The target is a lipocalin-like domain-containing protein from Roseivirga.

Target sequence: MFRFKKRTFLFLLTVVSCFFLTSCRYEEPPITHITNPDFFTTWVFSEENAVCNQGSAYIGNSQGQSIELKTLSNFTYEYTINGELVQSGSFIALSEKITFTPPIFSNSIDINSTYVLTGPNLVITTTELLNSGSAETCTVKRAYNRKR

Starting minibinder: QTFREDRRETLELIRRNPSAEEIERAKRRLERRMRNSPLSAKERFKYYQLMRRLIILLASRKGERPDYKFDFQ

All structures and binding effects described here are computational predictions, not measurements.

## Round 1: Phe45Leu

Phe45Leu is predicted to be strongly deleterious. In the starting design, our first reference, Phe45 on the binder's third helix rests against target Tyr79, Ile81, Val86 and Gln87. With leucine, no reliable complex emerges, suggesting that a smaller, nonaromatic side chain cannot cover this largely hydrophobic patch.

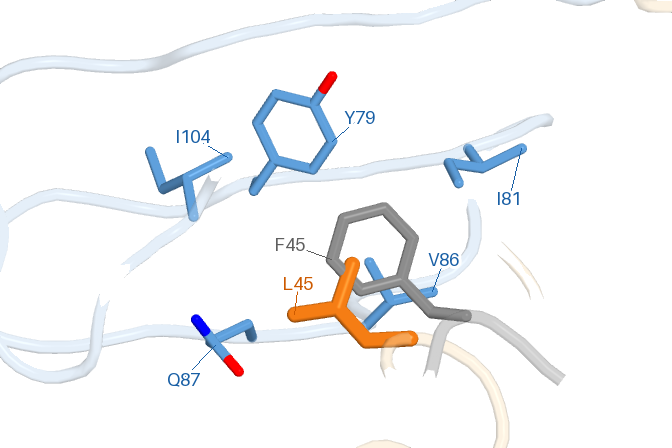
Phe45Leu, with the old side chain gray, the new one orange, and target residues including Tyr79, Ile81 and Val86 blue. Each close-up shows one of several predicted models, with close polar atoms joined by dashes; the discussion ignores those that don't recur across predictions.

## Round 2: Ile56Asn

With Ile56Asn, the modelled interface deteriorates sharply. Ile56, further along helix 3, lies against target Tyr58 and Leu130, whereas the variant cannot be placed with confidence. A polar amide is probably a poor partner for these hydrophobic neighbours.

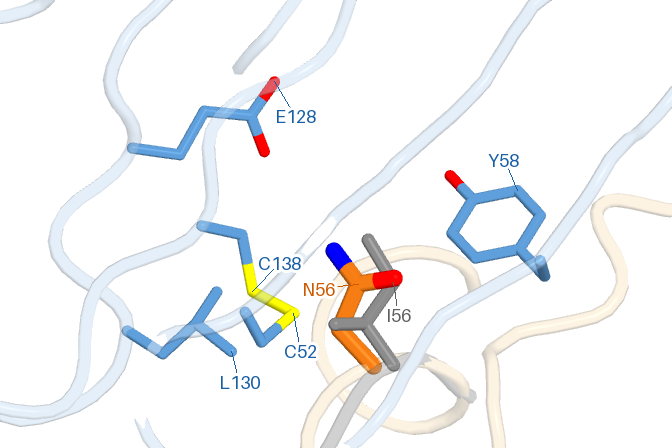
Ile56Asn overlaid on the reference pose, near target Tyr58 and Leu130.

## Round 3: Phe45Trp

Phe45Trp is predicted to bind better and becomes the reference. Tryptophan keeps the contacts with target Tyr79, Ile81 and Val86, trades Gln87 for Ile104, and hydrogen bonds to the Ile104 backbone. Nearby, binder Ala41 reaches target Val86, and binder Gln49 reaches target Phe105 and Asn107. Taken with the leucine result, this suggests that the patch rewards a large aromatic surface.

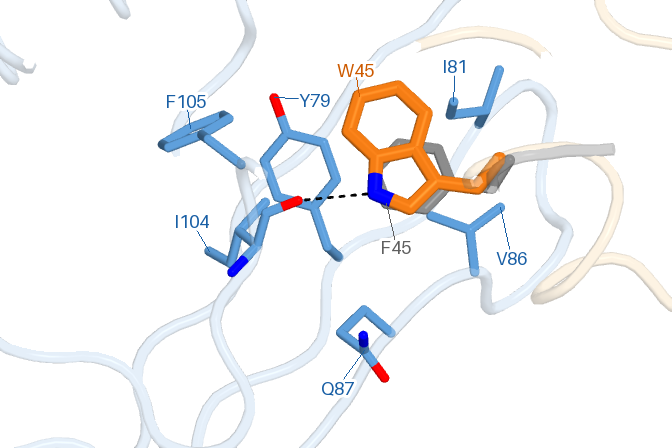
Phe45Trp among target Tyr79, Ile81, Val86 and Ile104.

## Round 4: Gln49Phe

The predicted effect of Gln49Phe is strongly negative. Gln49, a helical turn from Trp45, hydrogen bonds to the backbone of target Ile104 and Ser106 and touches Phe105. A phenyl ring cannot make such bonds, which may explain why the variant has no dependable binding mode.

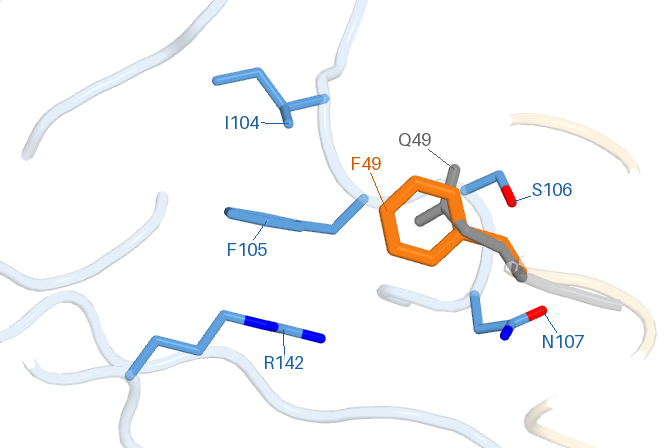
Gln49Phe overlaid on the reference pose, beside target Ile104, Phe105 and Ser106.

## Round 5: Leu11Val

Leu11Val is predicted to be neutral and is not kept. Leu11, in the binder's first helix, only grazes target Ser132, and valine makes no lasting contact. Binder Phe70 also stops resting against target Gln65, at no evident cost.

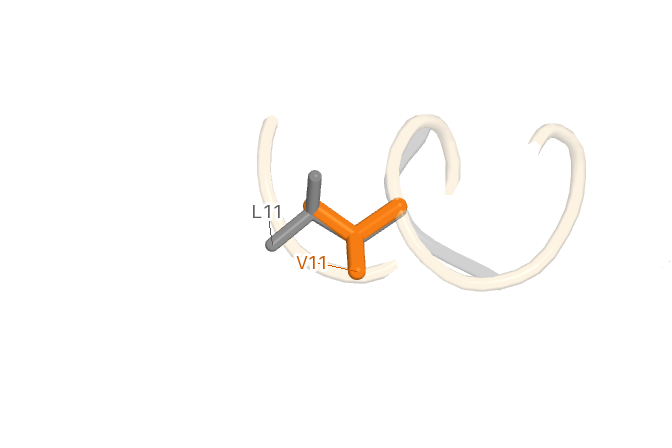
Leu11Val, with no target residue near enough to show.

## Round 6: Ala41Ser

The modelled interaction gets weaker with Ala41Ser. Ala41, on helix 3, sits against target Glu84 and Val86, while serine replaces those contacts with a hydrogen bond to Glu84. That bond, probably competing with water, seems not to repay the lost nonpolar contact.

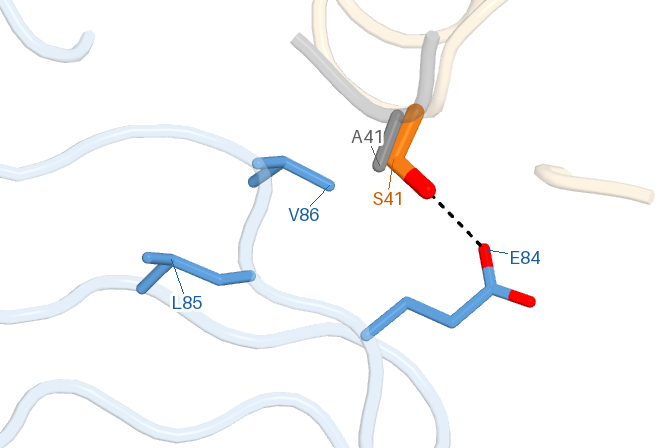
Ala41Ser beside target Glu84 and Val86.

## Round 7: Arg44Ile/Gln73Tyr

Arg44Ile/Gln73Tyr is predicted to bind far worse. In the reference, binder Arg44 forms a salt bridge with target Glu84, which the C-terminal Gln73 only brushes. The variant yields no credible complex. Losing the charge pair is a plausible cause, but the two substitutions cannot be separated.

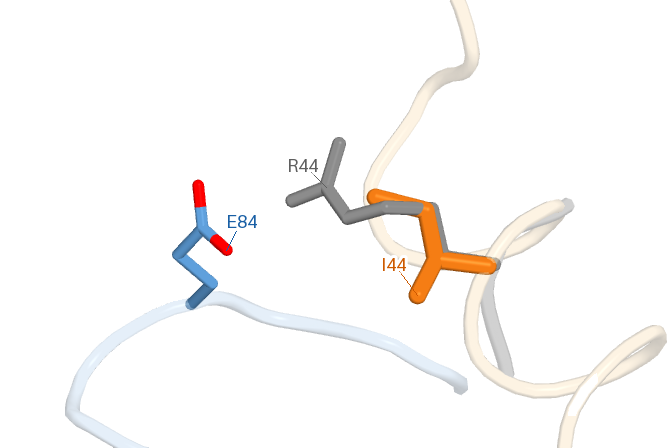
Arg44Ile overlaid on the reference pose, near target Glu84.

## Round 8: Phe70Asn

Phe70Asn has a large negative predicted effect. Phe70, on the binder's strand, contacts target Gln65, Ile67 and Ile81, and its backbone hydrogen bonds to Gln65. Asparagine holds none of these. Binder Arg52 and Pro66 also lose target Tyr58, though binder Ile55 gains it, so the ring may help position more than its own segment.

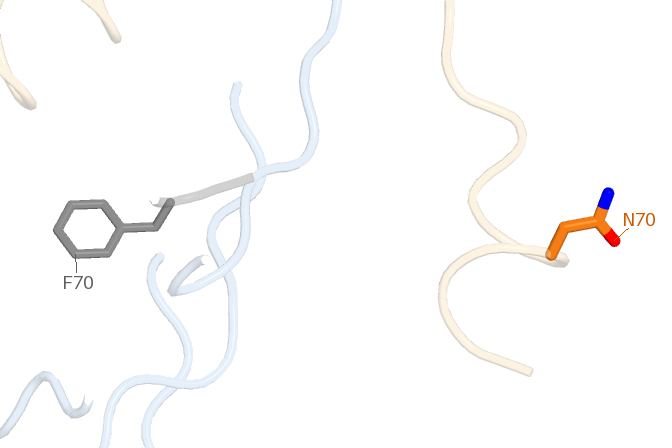
Phe70Asn with the earlier binder overlaid on the new pose and no target residue near enough to show.

## Round 9: Gln49Glu

Gln49Glu is predicted to be deleterious. Glutamate retains the bond from its own backbone to target Asn107 but loses those to the Ile104 and Ser106 backbone, along with the Phe105 contact. Binder Ala41, Leu57 and Phe70 also shed contacts. Like phenylalanine, glutamate has no side-chain donor for backbone carbonyls, a likely reason both fall short.

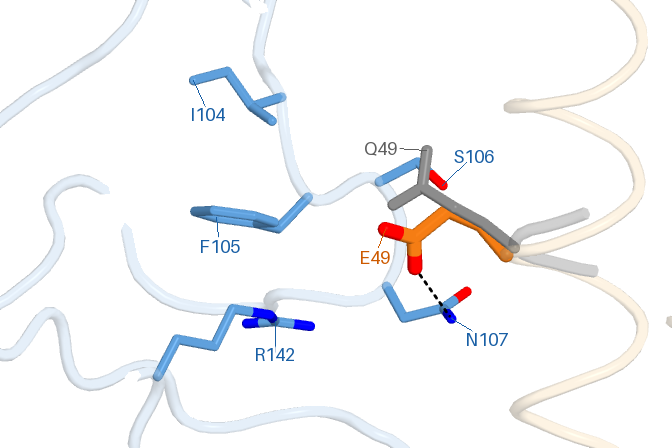
Gln49Glu beside target Ile104, Ser106 and Asn107.

## Round 10: Ile56Trp

The modelled interface deteriorates greatly with Ile56Trp. Where isoleucine fits against target Tyr58 and Leu130, tryptophan leaves the binder's placement uncertain. Since asparagine also fares badly, this site appears to need both hydrophobicity and moderate size.

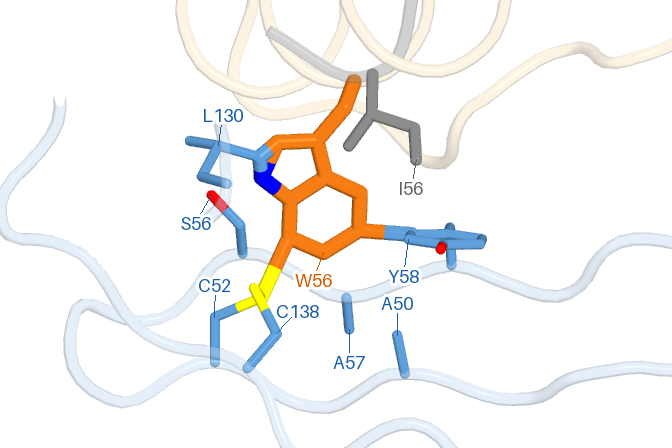
Ile56Trp near target Ala50, Tyr58, Leu130 and Cys138.

## Round 11: Gln49Arg/Asp67Asn

For Gln49Arg/Asp67Asn, the predicted effect is strongly negative. No convincing complex forms. Binder Asp67, on the strand, has no persistent target partner, so suspicion falls on losing Gln49's bonds to the target's Ile104 loop. Arginine can donate hydrogen bonds but may be too long, although this pair does not isolate it.

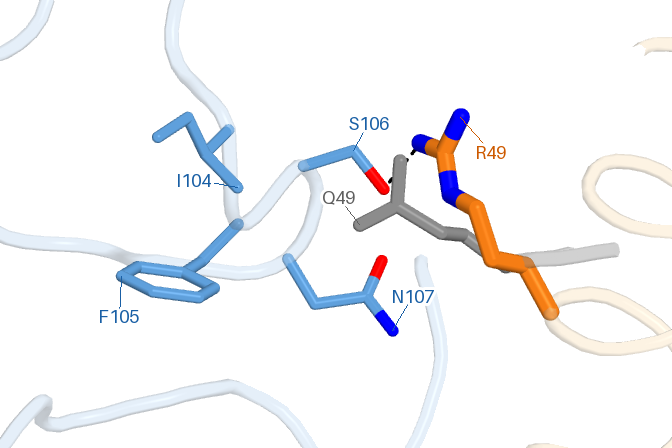
Gln49Arg beside target Ile104, Phe105, Ser106 and Asn107.

## Round 12: Ser60Gln

The modelled interface improves with Ser60Gln, which joins Phe45Trp in the reference. Serine, late in helix 3, only skims target Ser56, while glutamine hydrogen bonds to it. The longer side chain presumably spans a gap that serine cannot.

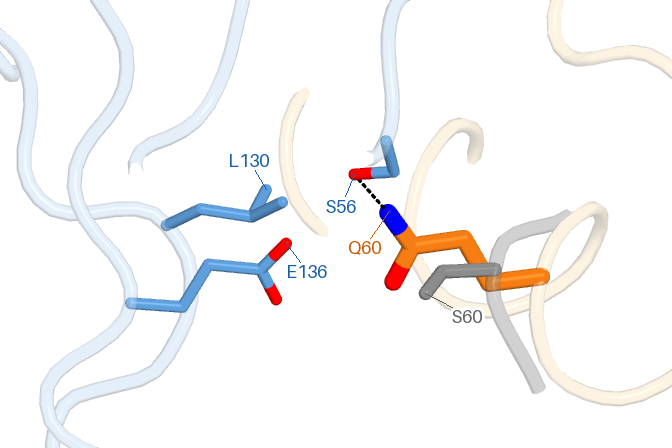
Ser60Gln near target Ser56, Leu130 and Glu136.

## Round 13: Phe72Ser

Phe72Ser is predicted to bind much worse. Phe72, in the binder's tail, lies against target Ile81 and Val86 and makes a backbone hydrogen bond to Gln65. Serine merely grazes target Gln65 and Asn82. Binder Pro66 and Tyr68 lose their backbone pairing with target Ile59, and binder Gln49 its bond to target Ile104, suggesting that the ring anchors the adjoining strand and beyond.

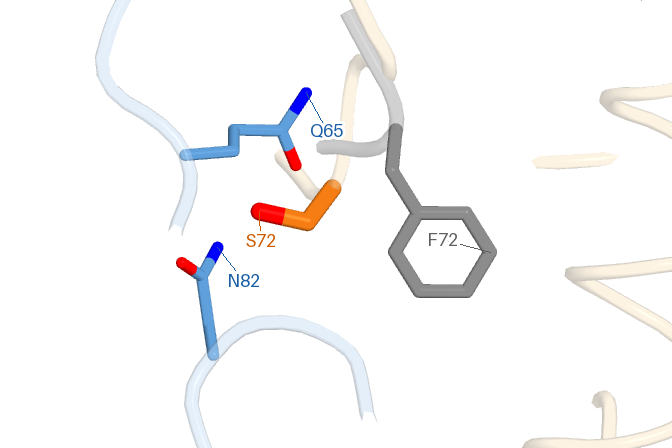
Phe72Ser with the earlier binder overlaid on the new pose, near target Gln65 and Asn82.

## Round 14: Glu64Val

With Glu64Val, the modelled interaction gets weaker. Neither residue holds a target contact from this loop before the binder's strand. However, binder Pro66 and Tyr68 lose their pairing with target Ile59, and a new bond from binder Gln60 to target Glu136 does not compensate. Branched valine may alter the loop's shape and so displace the strand.

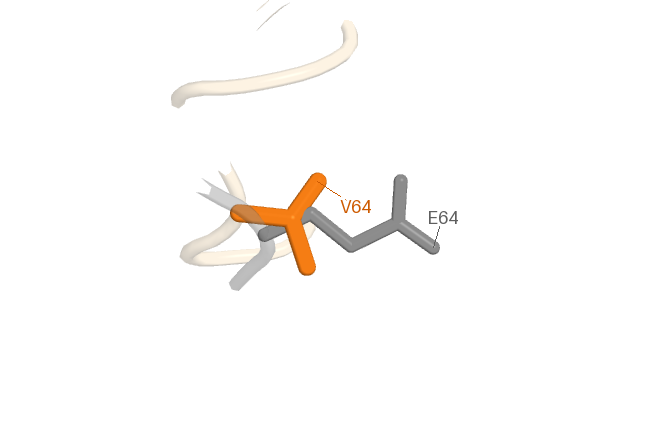
Glu64Val, with no target residue near enough to show.

## Round 15: Lys42Met

Lys42Met is predicted to be highly deleterious. Lys42, on helix 3, leans on target Val86 and Gln87, and the variant finds no trustworthy pose. Methionine could plausibly make similar contacts, so they do not explain the loss.

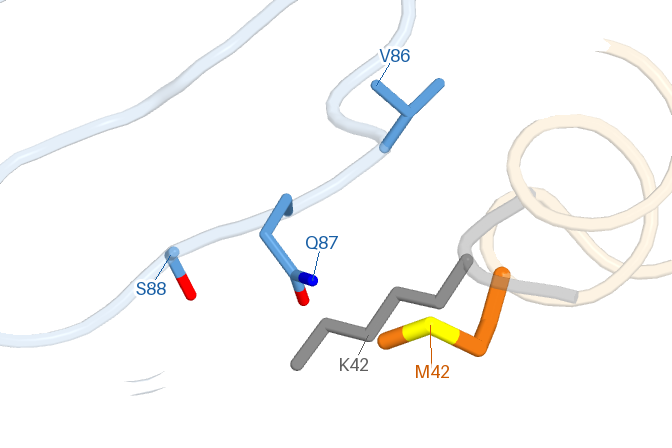
Lys42Met beside target Val86, Gln87 and Ser88.

## Round 16: Arg44Leu/Arg52Glu

The modelled interface deteriorates severely with Arg44Leu/Arg52Glu. Binder Arg44 pairs with target Glu84, while binder Arg52 forms salt bridges with target Glu48 and Glu128 and hydrogen bonds to Tyr58, despite the target's nearby Arg142. The variant cannot be reliably positioned. Glutamate facing acidic residues is probably repelled, though either substitution could be responsible.

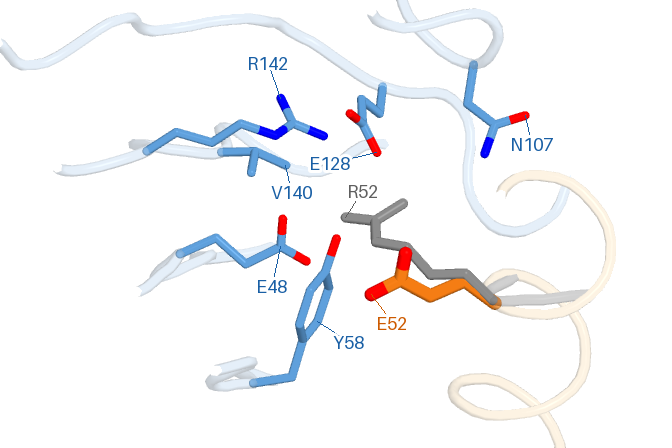
Arg52Glu overlaid on the reference pose, near target Glu48, Tyr58, Glu128 and Arg142.

## Round 17: Pro66Ile/Asp67Glu

Pro66Ile/Asp67Glu is predicted to be beneficial, and both substitutions enter the reference. The pose shifts. Pro66 touched target Tyr58 and paired with the Ile59 backbone, whereas Ile66 pairs with the backbone of target Ser56 and Tyr58. Glu67 rests on target Tyr58, where Asp67 only brushed Ile59 and Asn61. Replacing proline frees a backbone NH, which may favor this new strand register, but neither substitution is tested alone.

Elsewhere, binder Trp45 exchanges its bond to target Ile104 for one to Gln87, and binder Tyr48 hydrogen bonds to target Glu48. Binder Ala41 leaves target Val86, and binder Arg44 gives up its salt bridge, which is evidently dispensable in this pose.

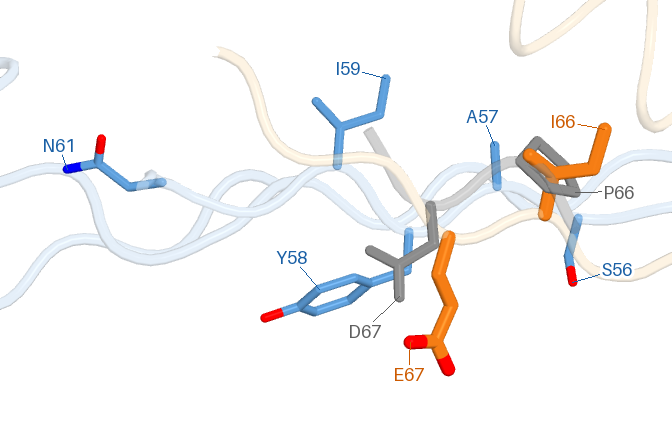
Pro66Ile/Asp67Glu along target Ser56, Tyr58 and Ile59.

## Round 18: Ile14Val

Ile14Val leaves predicted binding essentially unchanged and is not adopted. Ile14, on helix 1, contacts target Asn131, while the shorter valine only skims Leu130 and Asn131. This contact seems to contribute little.

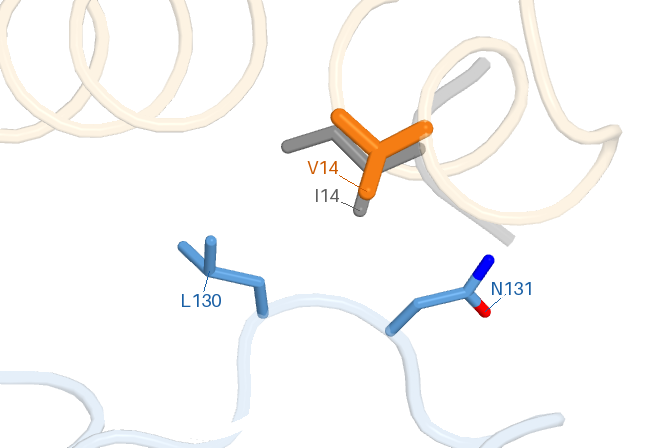
Ile14Val near target Leu130 and Asn131.

## Round 19: Glu64Gln/Lys69Met

The predicted effect of Glu64Gln/Lys69Met is neutral, so the reference stands. Gln64 keeps the backbone pairing that Glu64 now makes with target Ser56. Met69 touches target Gly60, as lysine does, and adds Asn61. Neither charge appears essential, unless opposing effects cancel.

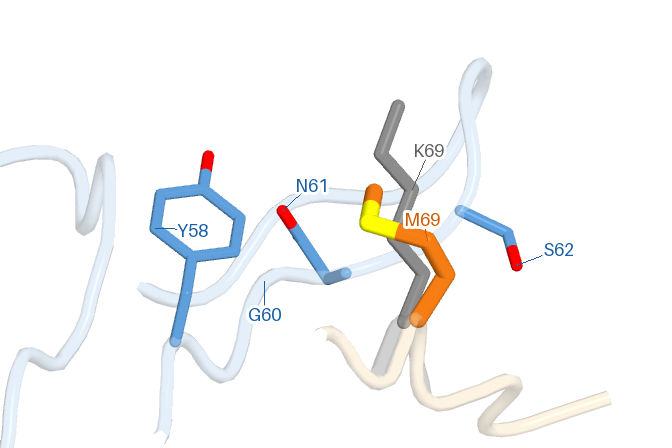
Lys69Met near target Gly60 and Asn61.

## The resulting design

The best design carries Phe45Trp/Ser60Gln/Pro66Ile/Asp67Glu. It has a confidently modelled interface and is predicted to bind far better than the starting design.

Final sequence: QTFREDRRETLELIRRNPSAEEIERAKRRLERRMRNSPLSAKERWKYYQLMRRLIILLAQRKGERIEYKFDFQ

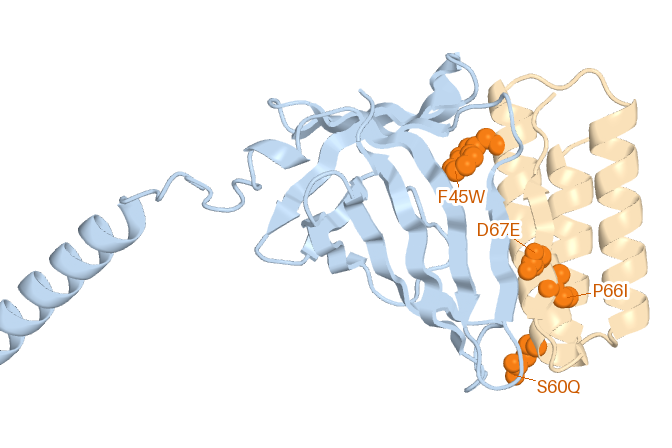
The final complex, with the target pale blue, the binder pale orange and the substituted side chains as orange spheres.

## What this target wants

The predictions favor aromatic cover for the hydrophobic surface around target Ile67, Tyr79, Ile81 and Val86, with tryptophan at binder position 45 and phenylalanine at 70 and 72. Position 56, finally against target Ala50 and Cys138, suits a medium-sized hydrophobic side chain. Arg52 complements target Glu48 and Glu128, Arg61 pairs with target Glu136, and glutamine at 60 reaches the backbone of target Gln54 and Gly55. The binder's segment from 64 to 70 pairs with the target backbone from Ser56 to Ser62, and does better with Ile66 and Glu67 together.

The predictions also favor keeping binder Ala41, Lys42 and Gln49, although Gln49 was tested only before the pose shifted and is not among the final contacts. They argue against shrinking the aromatic anchors, polar or bulky residues at 56, valine at 64, and probably negative charge at 52. Conservative changes at 11 and 14 offer no predicted gain.